# Reading antibody swaps against a DUF4240 protein

The target is a DUF4240 domain-containing protein from Polyangiaceae, possibly just one domain of it. Its site is mostly helical, mixing hydrophobic side chains with charges of both signs.

Target sequence: MEDEQPFRPTDISEWFWTLIRKAGKNRETLRALLSTLSRDEIHRFHREFEDASVELQTDPFLQHIDEDESEDGVEDIANWVVSQGFEVYQDVWDHPSHIPPHVDVGNREDLYGIAGEVYAARFSQSIGEHEEEDDEENDDDDD

Starting antibody Fv: VH: EVKLHQSGAELVNPGASVKISCKAPGYTYIFSLYEWVKQRPGHGLEWIGEIITSTGLTNYNEKFKDKATFTADTSSNTAYMQLSSLTSDDSAVYYCAKEDFHYWGQGTTVTVSS VL: DIELTQSPSSMYASLGERVTITCKASQDVKKYLNWFQQKPGKSPKTLIYHARNLADGVPSRFSGSGSGQDYSLIISSLEFEDMGIYYCLQYNGLPSTFGGGTKLELK

Predicted structure:
Amino acid sequence: MEDEQPFRPTDISEWFWTLIRKAGKNRETLRALLSTLSRDEIHRFHREFEDASVELQTDPFLQHIDEDESEDGVEDIANWVVSQGFEVYQDVWDHPSHIPPHVDVGNREDLYGIAGEVYAARFSQSIGEHEEEDDEENDDDDD
Amino acid sequence: EVKLHQSGAELVNPGASVKISCKAPGYTYIFSLYEWVKQRPGHGLEWIGEIITSTGLTNYNEKFKDKATFTADTSSNTAYMQLSSLTSDDSAVYYCAKEDFHYWGQGTTVTVSS
Amino acid sequence: DIELTQSPSSMYASLGERVTITCKASQDVKKYLNWFQQKPGKSPKTLIYHARNLADGVPSRFSGSGSGQDYSLIISSLEFEDMGIYYCLQYNGLPSTFGGGTKLELK
């Protein structure tokens, strides 16, 4: 059996990281950017955010997070790192001990929930119930 | 690999305006960041500015704020740069780039006749 | 404006040689720094983005390193097709700015 390629931070699209950078760690700036996007693009941003976050929620990163953090707390830390942008994300990836051992509840720089809020407001539907409109086009090179 | 297609070379008189187009082939997200760059012999590469196509937000290099104007047409996946009040100093190759300079256009040569 | 100083401005190198080109920023650019190659009559081609990440289709002999204000492009074993001008660019601060370029010529 051939070995699978390990995840790299660059497996998350440049489109995603550019969007995060232009949001500037600001929830309202991200909301404004996402509010102009298509239904599929808002969902793609949400999915790429989760894909990046999940990779930080396991070893070797877990051993550097406070032992009393719940699963929700671990997720909050991962989401915060993604929200800081590519530079911080890749630094943590390369040096797992740089992951914060905890984050403050209600951190204003956490961008995770914004796509879900925009999606629900515009389409009167939970982002978790998303169905692709143009499946053939969603496989474009930029993904 | 994404390749950007720019409009063709321009030969123009001093004082005229020119509008350069930059189109990404294939599927293009509504969110796109386009960058514009000037290159003259002996002057290297200069960043002119950028536009976010989904919002129309622009950032201009102060040196070019009275020279360049950016627009975009999201329905055609095309960004535009207009250069006004052309002088011989504006004779250059102009490039567009996309997504924090990950992809480049082929360049558009502008020649201002004297 | 953030100034980028490339060194050397030009150099000669032999096939197979290890080549190092440096880019020094006037302030911390937080690894938002790209390297480009430009051949005569051609557009710039991205080699390295975000300080150290190899762009698709770029040979593995190219690598980037650095942080803060100090960045390097390395060609581990020079090939004939590597002749051209190399530029660094920072996009951490506005305006985005380019280095002055490094012309690499075959010895």

Nothing here is measured: all structures and effects on binding are a model's predictions. Numbering runs sequentially along each chain, following no antibody scheme, and binder residues are marked VH or VL. A script picks the swaps, and each mutant is compared with the parent, the best design so far.

## 1. VL p.Lys31Gly

VL Lys31, in CDR-L1, lies against the target's Glu87. What verdict would you give a glycine here?

Favourable; predicted binding goes up, and this mutant becomes the parent. VL Gly31 only grazes Glu87. The lysine appears dispensable, although the contacts do not explain why removing it helps.

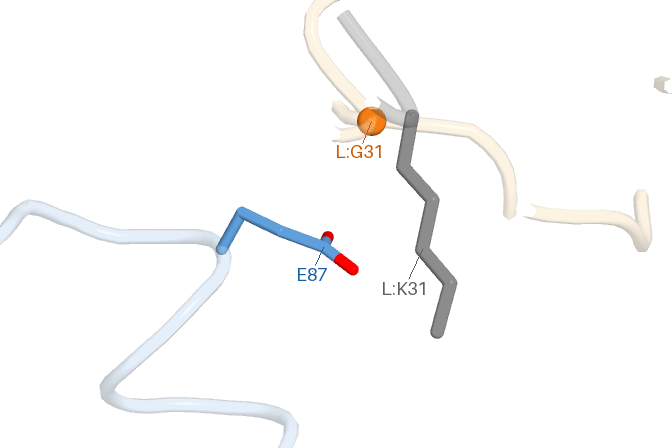
VL p.Lys31Gly near target Glu87, with the old side chain gray, the new one orange and target residues blue. Each close-up shows one of several predicted models, with close polar atoms joined by dashes; the description keeps to bonds found in a majority of the models.

## 2. VH p.Leu33Ser

VH Leu33, in CDR-H1, rests on target Thr18 and Lys22. Does serine make a better, worse or equivalent binder?

A far worse binder, by prediction, so the parent stays. The model cannot place the mutant reliably. A small polar side chain probably fails to cover the threonine's methyl group and the lysine's hydrocarbon stem.

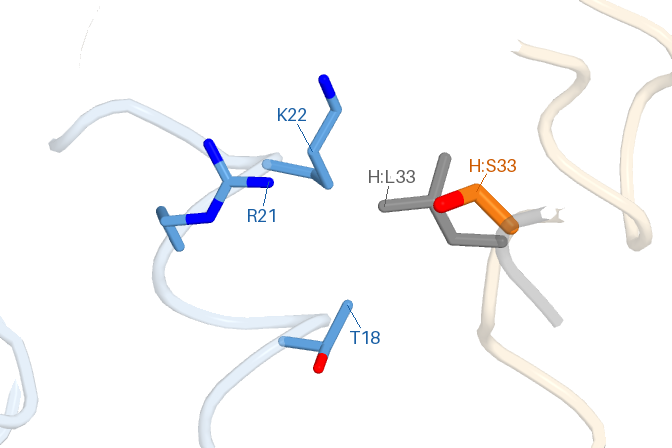
VH p.Leu33Ser laid onto the parent's pose, with target Thr18, Arg21 and Lys22.

## 3. VH p.Tyr29Phe + VH p.Ser54Asp

VH Tyr29, in CDR-H1, contacts target Trp15 and Glu41. VH Ser54, in CDR-H2, hydrogen-bonds through its backbone to target Thr36. Is this pair beneficial, detrimental or neutral?

Strongly detrimental to predicted binding, and the pair is dropped. No dependable complex emerges. Losing a hydroxyl or bringing a charge beside Thr36 could be responsible; this mutant alone cannot say which.

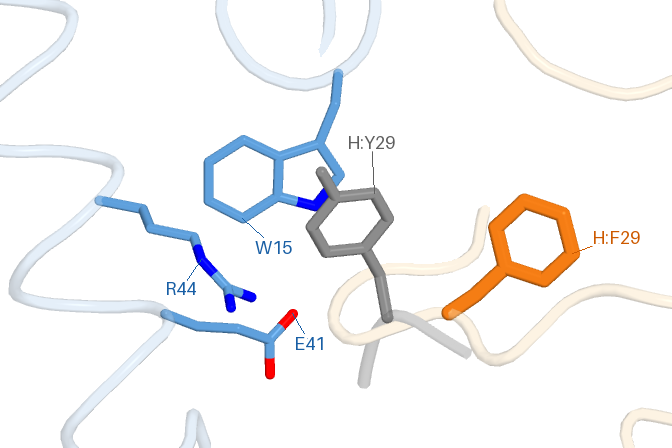
VH p.Tyr29Phe laid onto the parent's pose, with target Trp15, Glu41 and Arg44.

## 4. VL p.Lys30Pro

VL Lys30, in CDR-L1, just brushes target Glu87. Is proline a gain, a loss or a wash?

A predicted wash, leaving the parent in place. VL Pro30 is equally remote from Glu87. This peripheral position seems to tolerate both a lost charge and a stiffer backbone.

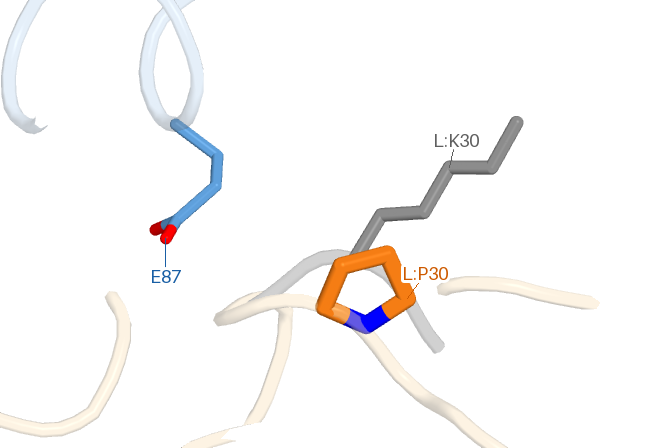
VL p.Lys30Pro near target Glu87.

## 5. VH p.Phe31Leu + VL p.Tyr91Trp

VH Phe31, in CDR-H1, nestles among target Trp15, Thr18, Leu19 and Leu37, with backbone hydrogen bonds to Trp15 and Glu41. VL Tyr91, in CDR-L3, leans on target Arg21 and bonds to it through its backbone. What is your verdict?

Unfavourable; predicted binding falls sharply, and neither swap is kept. The binding geometry becomes uncertain. Leucine may underfill the hydrophobic pocket, or tryptophan may crowd Arg21, or both.

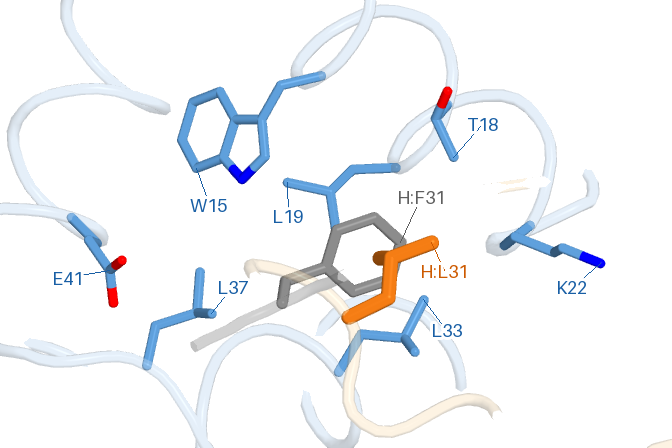
VH p.Phe31Leu with target Trp15, Thr18, Leu19, Lys22, Leu33, Leu37 and Glu41.

## 6. VH p.Tyr29Asn + VH p.Phe31Tyr

Both old rings touch target Trp15: VH Tyr29 alongside Glu41, and VH Phe31 from within its pocket. Does the pair bind better, worse or equivalently?

Far worse, the model predicts, and the parent stands. There is no trustworthy pose to inspect. Asparagine gives up a broad packing surface, while tyrosine may force a hydroxyl into greasy surroundings. Either could account for the loss.

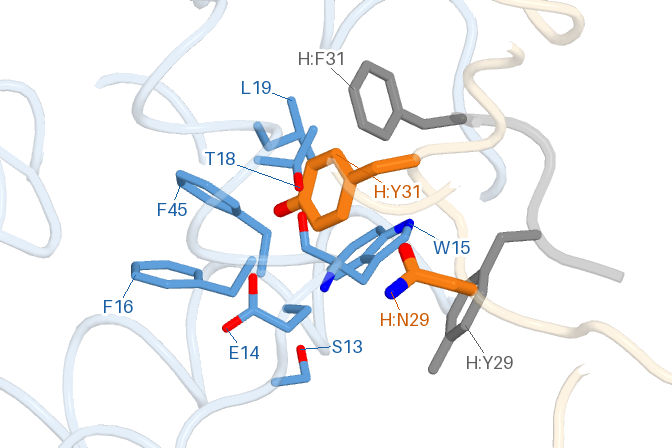
VH p.Tyr29Asn + VH p.Phe31Tyr laid onto the parent's pose, with target Ser13, Glu14, Trp15, Phe16, Thr18, Leu19 and Phe45.

## 7. VH p.Tyr29Phe

This swap now comes alone, at the ring beside target Trp15 and Glu41. Would you call it beneficial, detrimental or neutral?

Neutral for predicted binding, so the parent is unchanged. VH Phe29 keeps both contacts and also meets target Arg44, suggesting that the hydroxyl matters little. Mutant 3 shares this parent, so its loss points to VH p.Ser54Asp, alone or in combination.

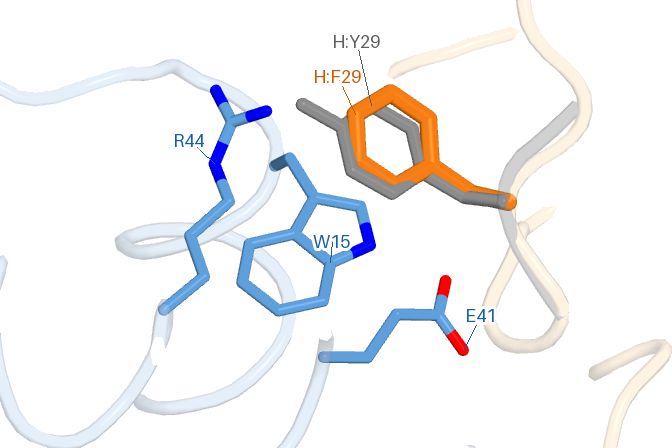
VH p.Tyr29Phe with target Trp15, Glu41 and Arg44.

## 8. VH p.Glu99Asp + VL p.Tyr91Phe

VH Glu99, in CDR-H3, skims target Glu14, Trp15 and Thr18. VL Tyr91 holds target Arg21 by packing and a backbone hydrogen bond. Gain, loss or wash?

A predicted gain, and both swaps enter the parent. VH Asp99 grazes only Thr18, VL Phe91 preserves the hold on Arg21, and VL His50 gains a hydrogen bond to target Glu87. The shorter acid may ease repulsion from Glu14, but neither swap is tested separately.

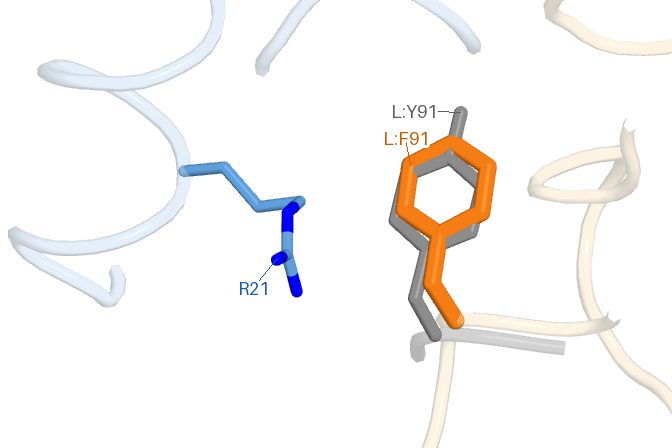
VL p.Tyr91Phe beside target Arg21.

## 9. VH p.Leu33Trp + VL p.Phe91Ile

VH Leu33 covers target Thr18 and Lys22, while VL Phe91 lies along target Arg21. What verdict do these swaps earn?

Unfavourable; predicted binding drops steeply, and both are discarded. The model finds no convincing fit. Tryptophan may be too bulky for its slot, and isoleucine lacks a flat face for the arginine, so the blame remains unassigned.

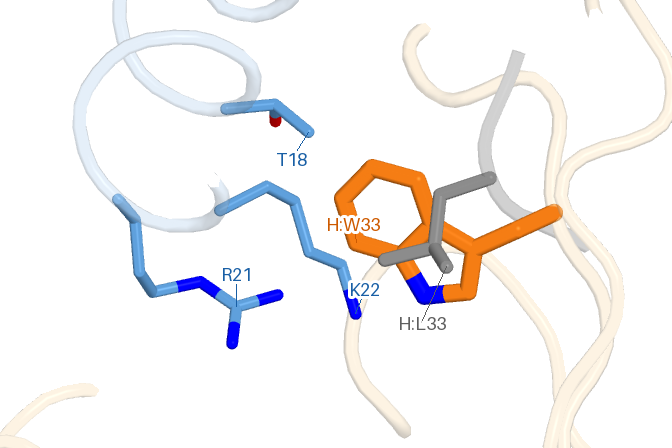
VH p.Leu33Trp with target Thr18, Arg21 and Lys22.

## 10. VH p.Tyr29Arg

In the current parent, VH Tyr29 touches target Trp15, Glu41 and Arg44, and hydrogen-bonds to Arg44. Is arginine better, worse or equivalent?

Equivalent in predicted binding, and not adopted. VH Arg29 packs against Trp15 and Arg44, bringing like charges close. VH Phe31 loses its bond to Trp15 and its contact with target Leu37, and VL Tyr49 leaves target Glu14. The contacts do not show why this costs so little, though arginine's long stem may partly replace the ring.

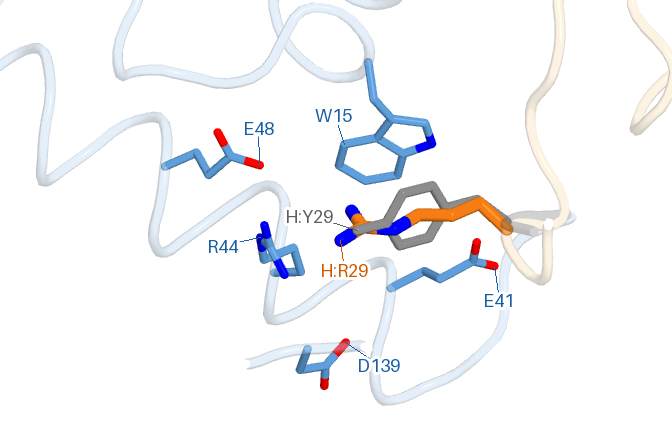
VH p.Tyr29Arg with target Trp15, Glu41, Arg44, Glu48 and Asp139.

## 11. VH p.Leu33Val

This swap shortens the side chain resting on target Thr18 and Lys22. Beneficial, detrimental or neutral?

Neutral, as modelled, so leucine stays. VH Val33 retains both contacts, although VH Ile52 slips away from the target's Leu33. Set beside serine's result, this suggests that hydrophobic character matters more than exact length.

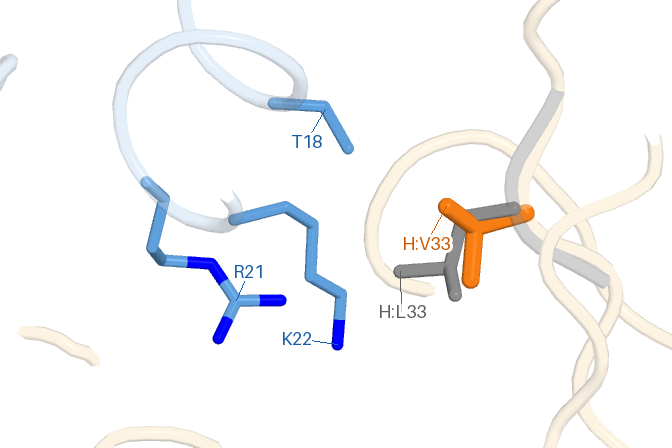
VH p.Leu33Val with target Thr18, Arg21 and Lys22.

## 12. VH p.Tyr29Arg + VH p.Ile30Arg

VH Tyr29 sits against target Trp15, Glu41 and Arg44. Its CDR-H1 neighbour, VH Ile30, contacts target Leu37, Ser38 and Glu41, with a backbone hydrogen bond to Glu41. Are two arginines a gain, a loss or a wash?

A predicted gain, making this the new parent. VH Arg29 touches all the tyrosine's partners, still close to Arg44's positive charge. VH Arg30 keeps the isoleucine's contacts and adds a hydrogen bond to the backbone of target Thr36, which VH Thr55 now also touches. Since VH p.Tyr29Arg alone is neutral, VH Arg30 probably drives the gain, though it may need its neighbour.

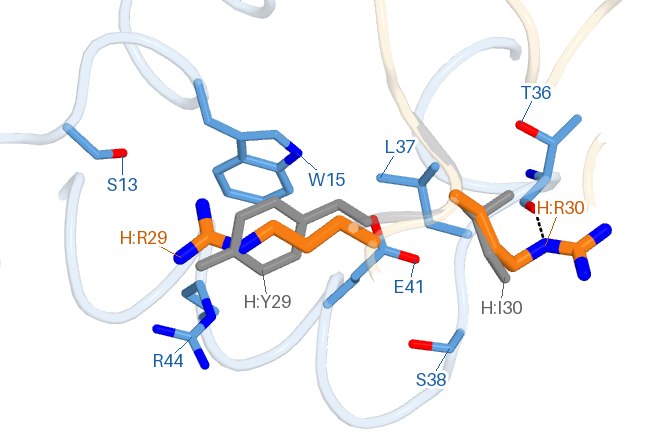
VH p.Tyr29Arg + VH p.Ile30Arg with target Ser13, Trp15, Thr36, Leu37, Ser38, Glu41 and Arg44.

## 13. VH p.Phe31Lys

VH Phe31 occupies the pocket lined by target Trp15, Thr18, Leu19 and Leu37, its backbone bonded to Trp15 and Glu41. What verdict would you give lysine?

Unfavourable; predicted binding plunges, and the parent is retained. No credible docking remains. This lone swap shows that the position matters, probably because it both removes the ring and buries a charge.

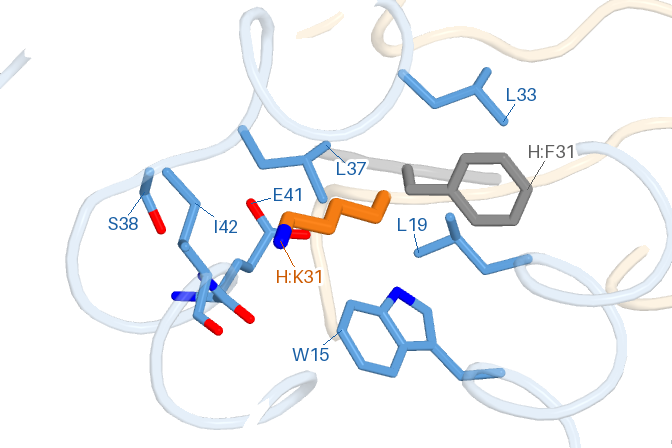
VH p.Phe31Lys laid onto the parent's pose, with target Trp15, Leu19, Leu33, Leu37, Ser38, Glu41 and Ile42.

## 14. VH p.Arg30Ile + VL p.Gly31Lys

VH Arg30 reaches the backbone of target Thr36 while contacting Leu37, Ser38 and Glu41. VL Gly31 scarcely meets target Glu87. Does restoring the starting residues give a better, worse or equivalent binder?

A worse binder, by prediction, so the parent holds. VH Ile30 keeps the other contacts but loses the Thr36 bond, and VL Lys31 again lies on Glu87. VH Phe31 loses its bond to Glu41, and VL Asn53 leaves target Thr10. The result agrees with mutants 1 and 12 without separating the two swaps.

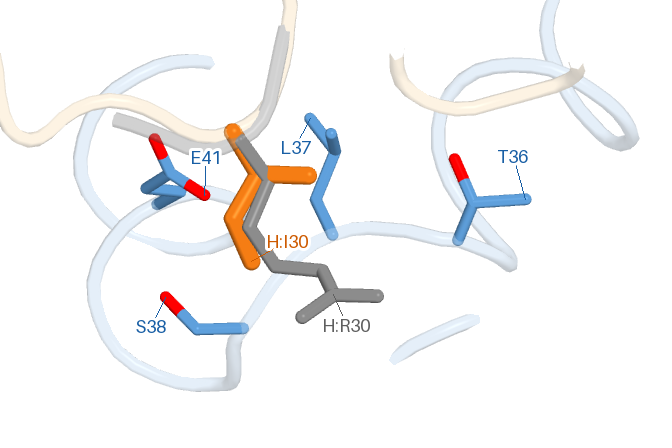
VH p.Arg30Ile with target Thr36, Leu37, Ser38 and Glu41.

## The best design

Mutant 12 is the overall best, with a confidently modelled interface and far better predicted binding than the start. It carries VH p.Tyr29Arg + VH p.Ile30Arg + VH p.Glu99Asp + VL p.Lys31Gly + VL p.Tyr91Phe.

Final sequence: VH: EVKLHQSGAELVNPGASVKISCKAPGYTRRFSLYEWVKQRPGHGLEWIGEIITSTGLTNYNEKFKDKATFTADTSSNTAYMQLSSLTSDDSAVYYCAKDDFHYWGQGTTVTVSS VL: DIELTQSPSSMYASLGERVTITCKASQDVKGYLNWFQQKPGKSPKTLIYHARNLADGVPSRFSGSGSGQDYSLIISSLEFEDMGIYYCLQFNGLPSTFGGGTKLELK

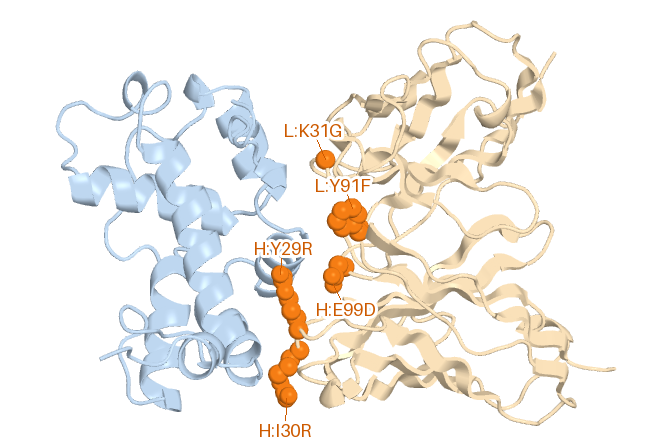
The final complex, target pale blue and binder pale orange, with side chains that differ from the start as orange spheres.

## What this target wants

The predictions favour an interface built around CDR-H1: phenylalanine at VH 31 for the pocket by target Trp15, and leucine or valine at VH 33 over target Thr18 and Lys22. They favour arginine at VH 30, reaching the backbone of target Thr36, while VH 29 accepts tyrosine, phenylalanine or arginine. Glycine is preferred to lysine at VL 31. Aspartate at VH 99 and phenylalanine at VL 91, against target Arg21, are favoured as a pair.

The modelled complex also has salt bridges from VH Glu50 to target Lys22, VH Asp100 to target Arg21, and VL Arg52 to target Asp94, though no mutant tests them.

The predictions argue against lysine at VH 31, serine at VH 33 and probably aspartate at VH 54. Leucine or tyrosine at VH 31, asparagine at VH 29, tryptophan at VH 33, and tryptophan or isoleucine at VL 91 fare badly only in pairs, so each remains a suspect.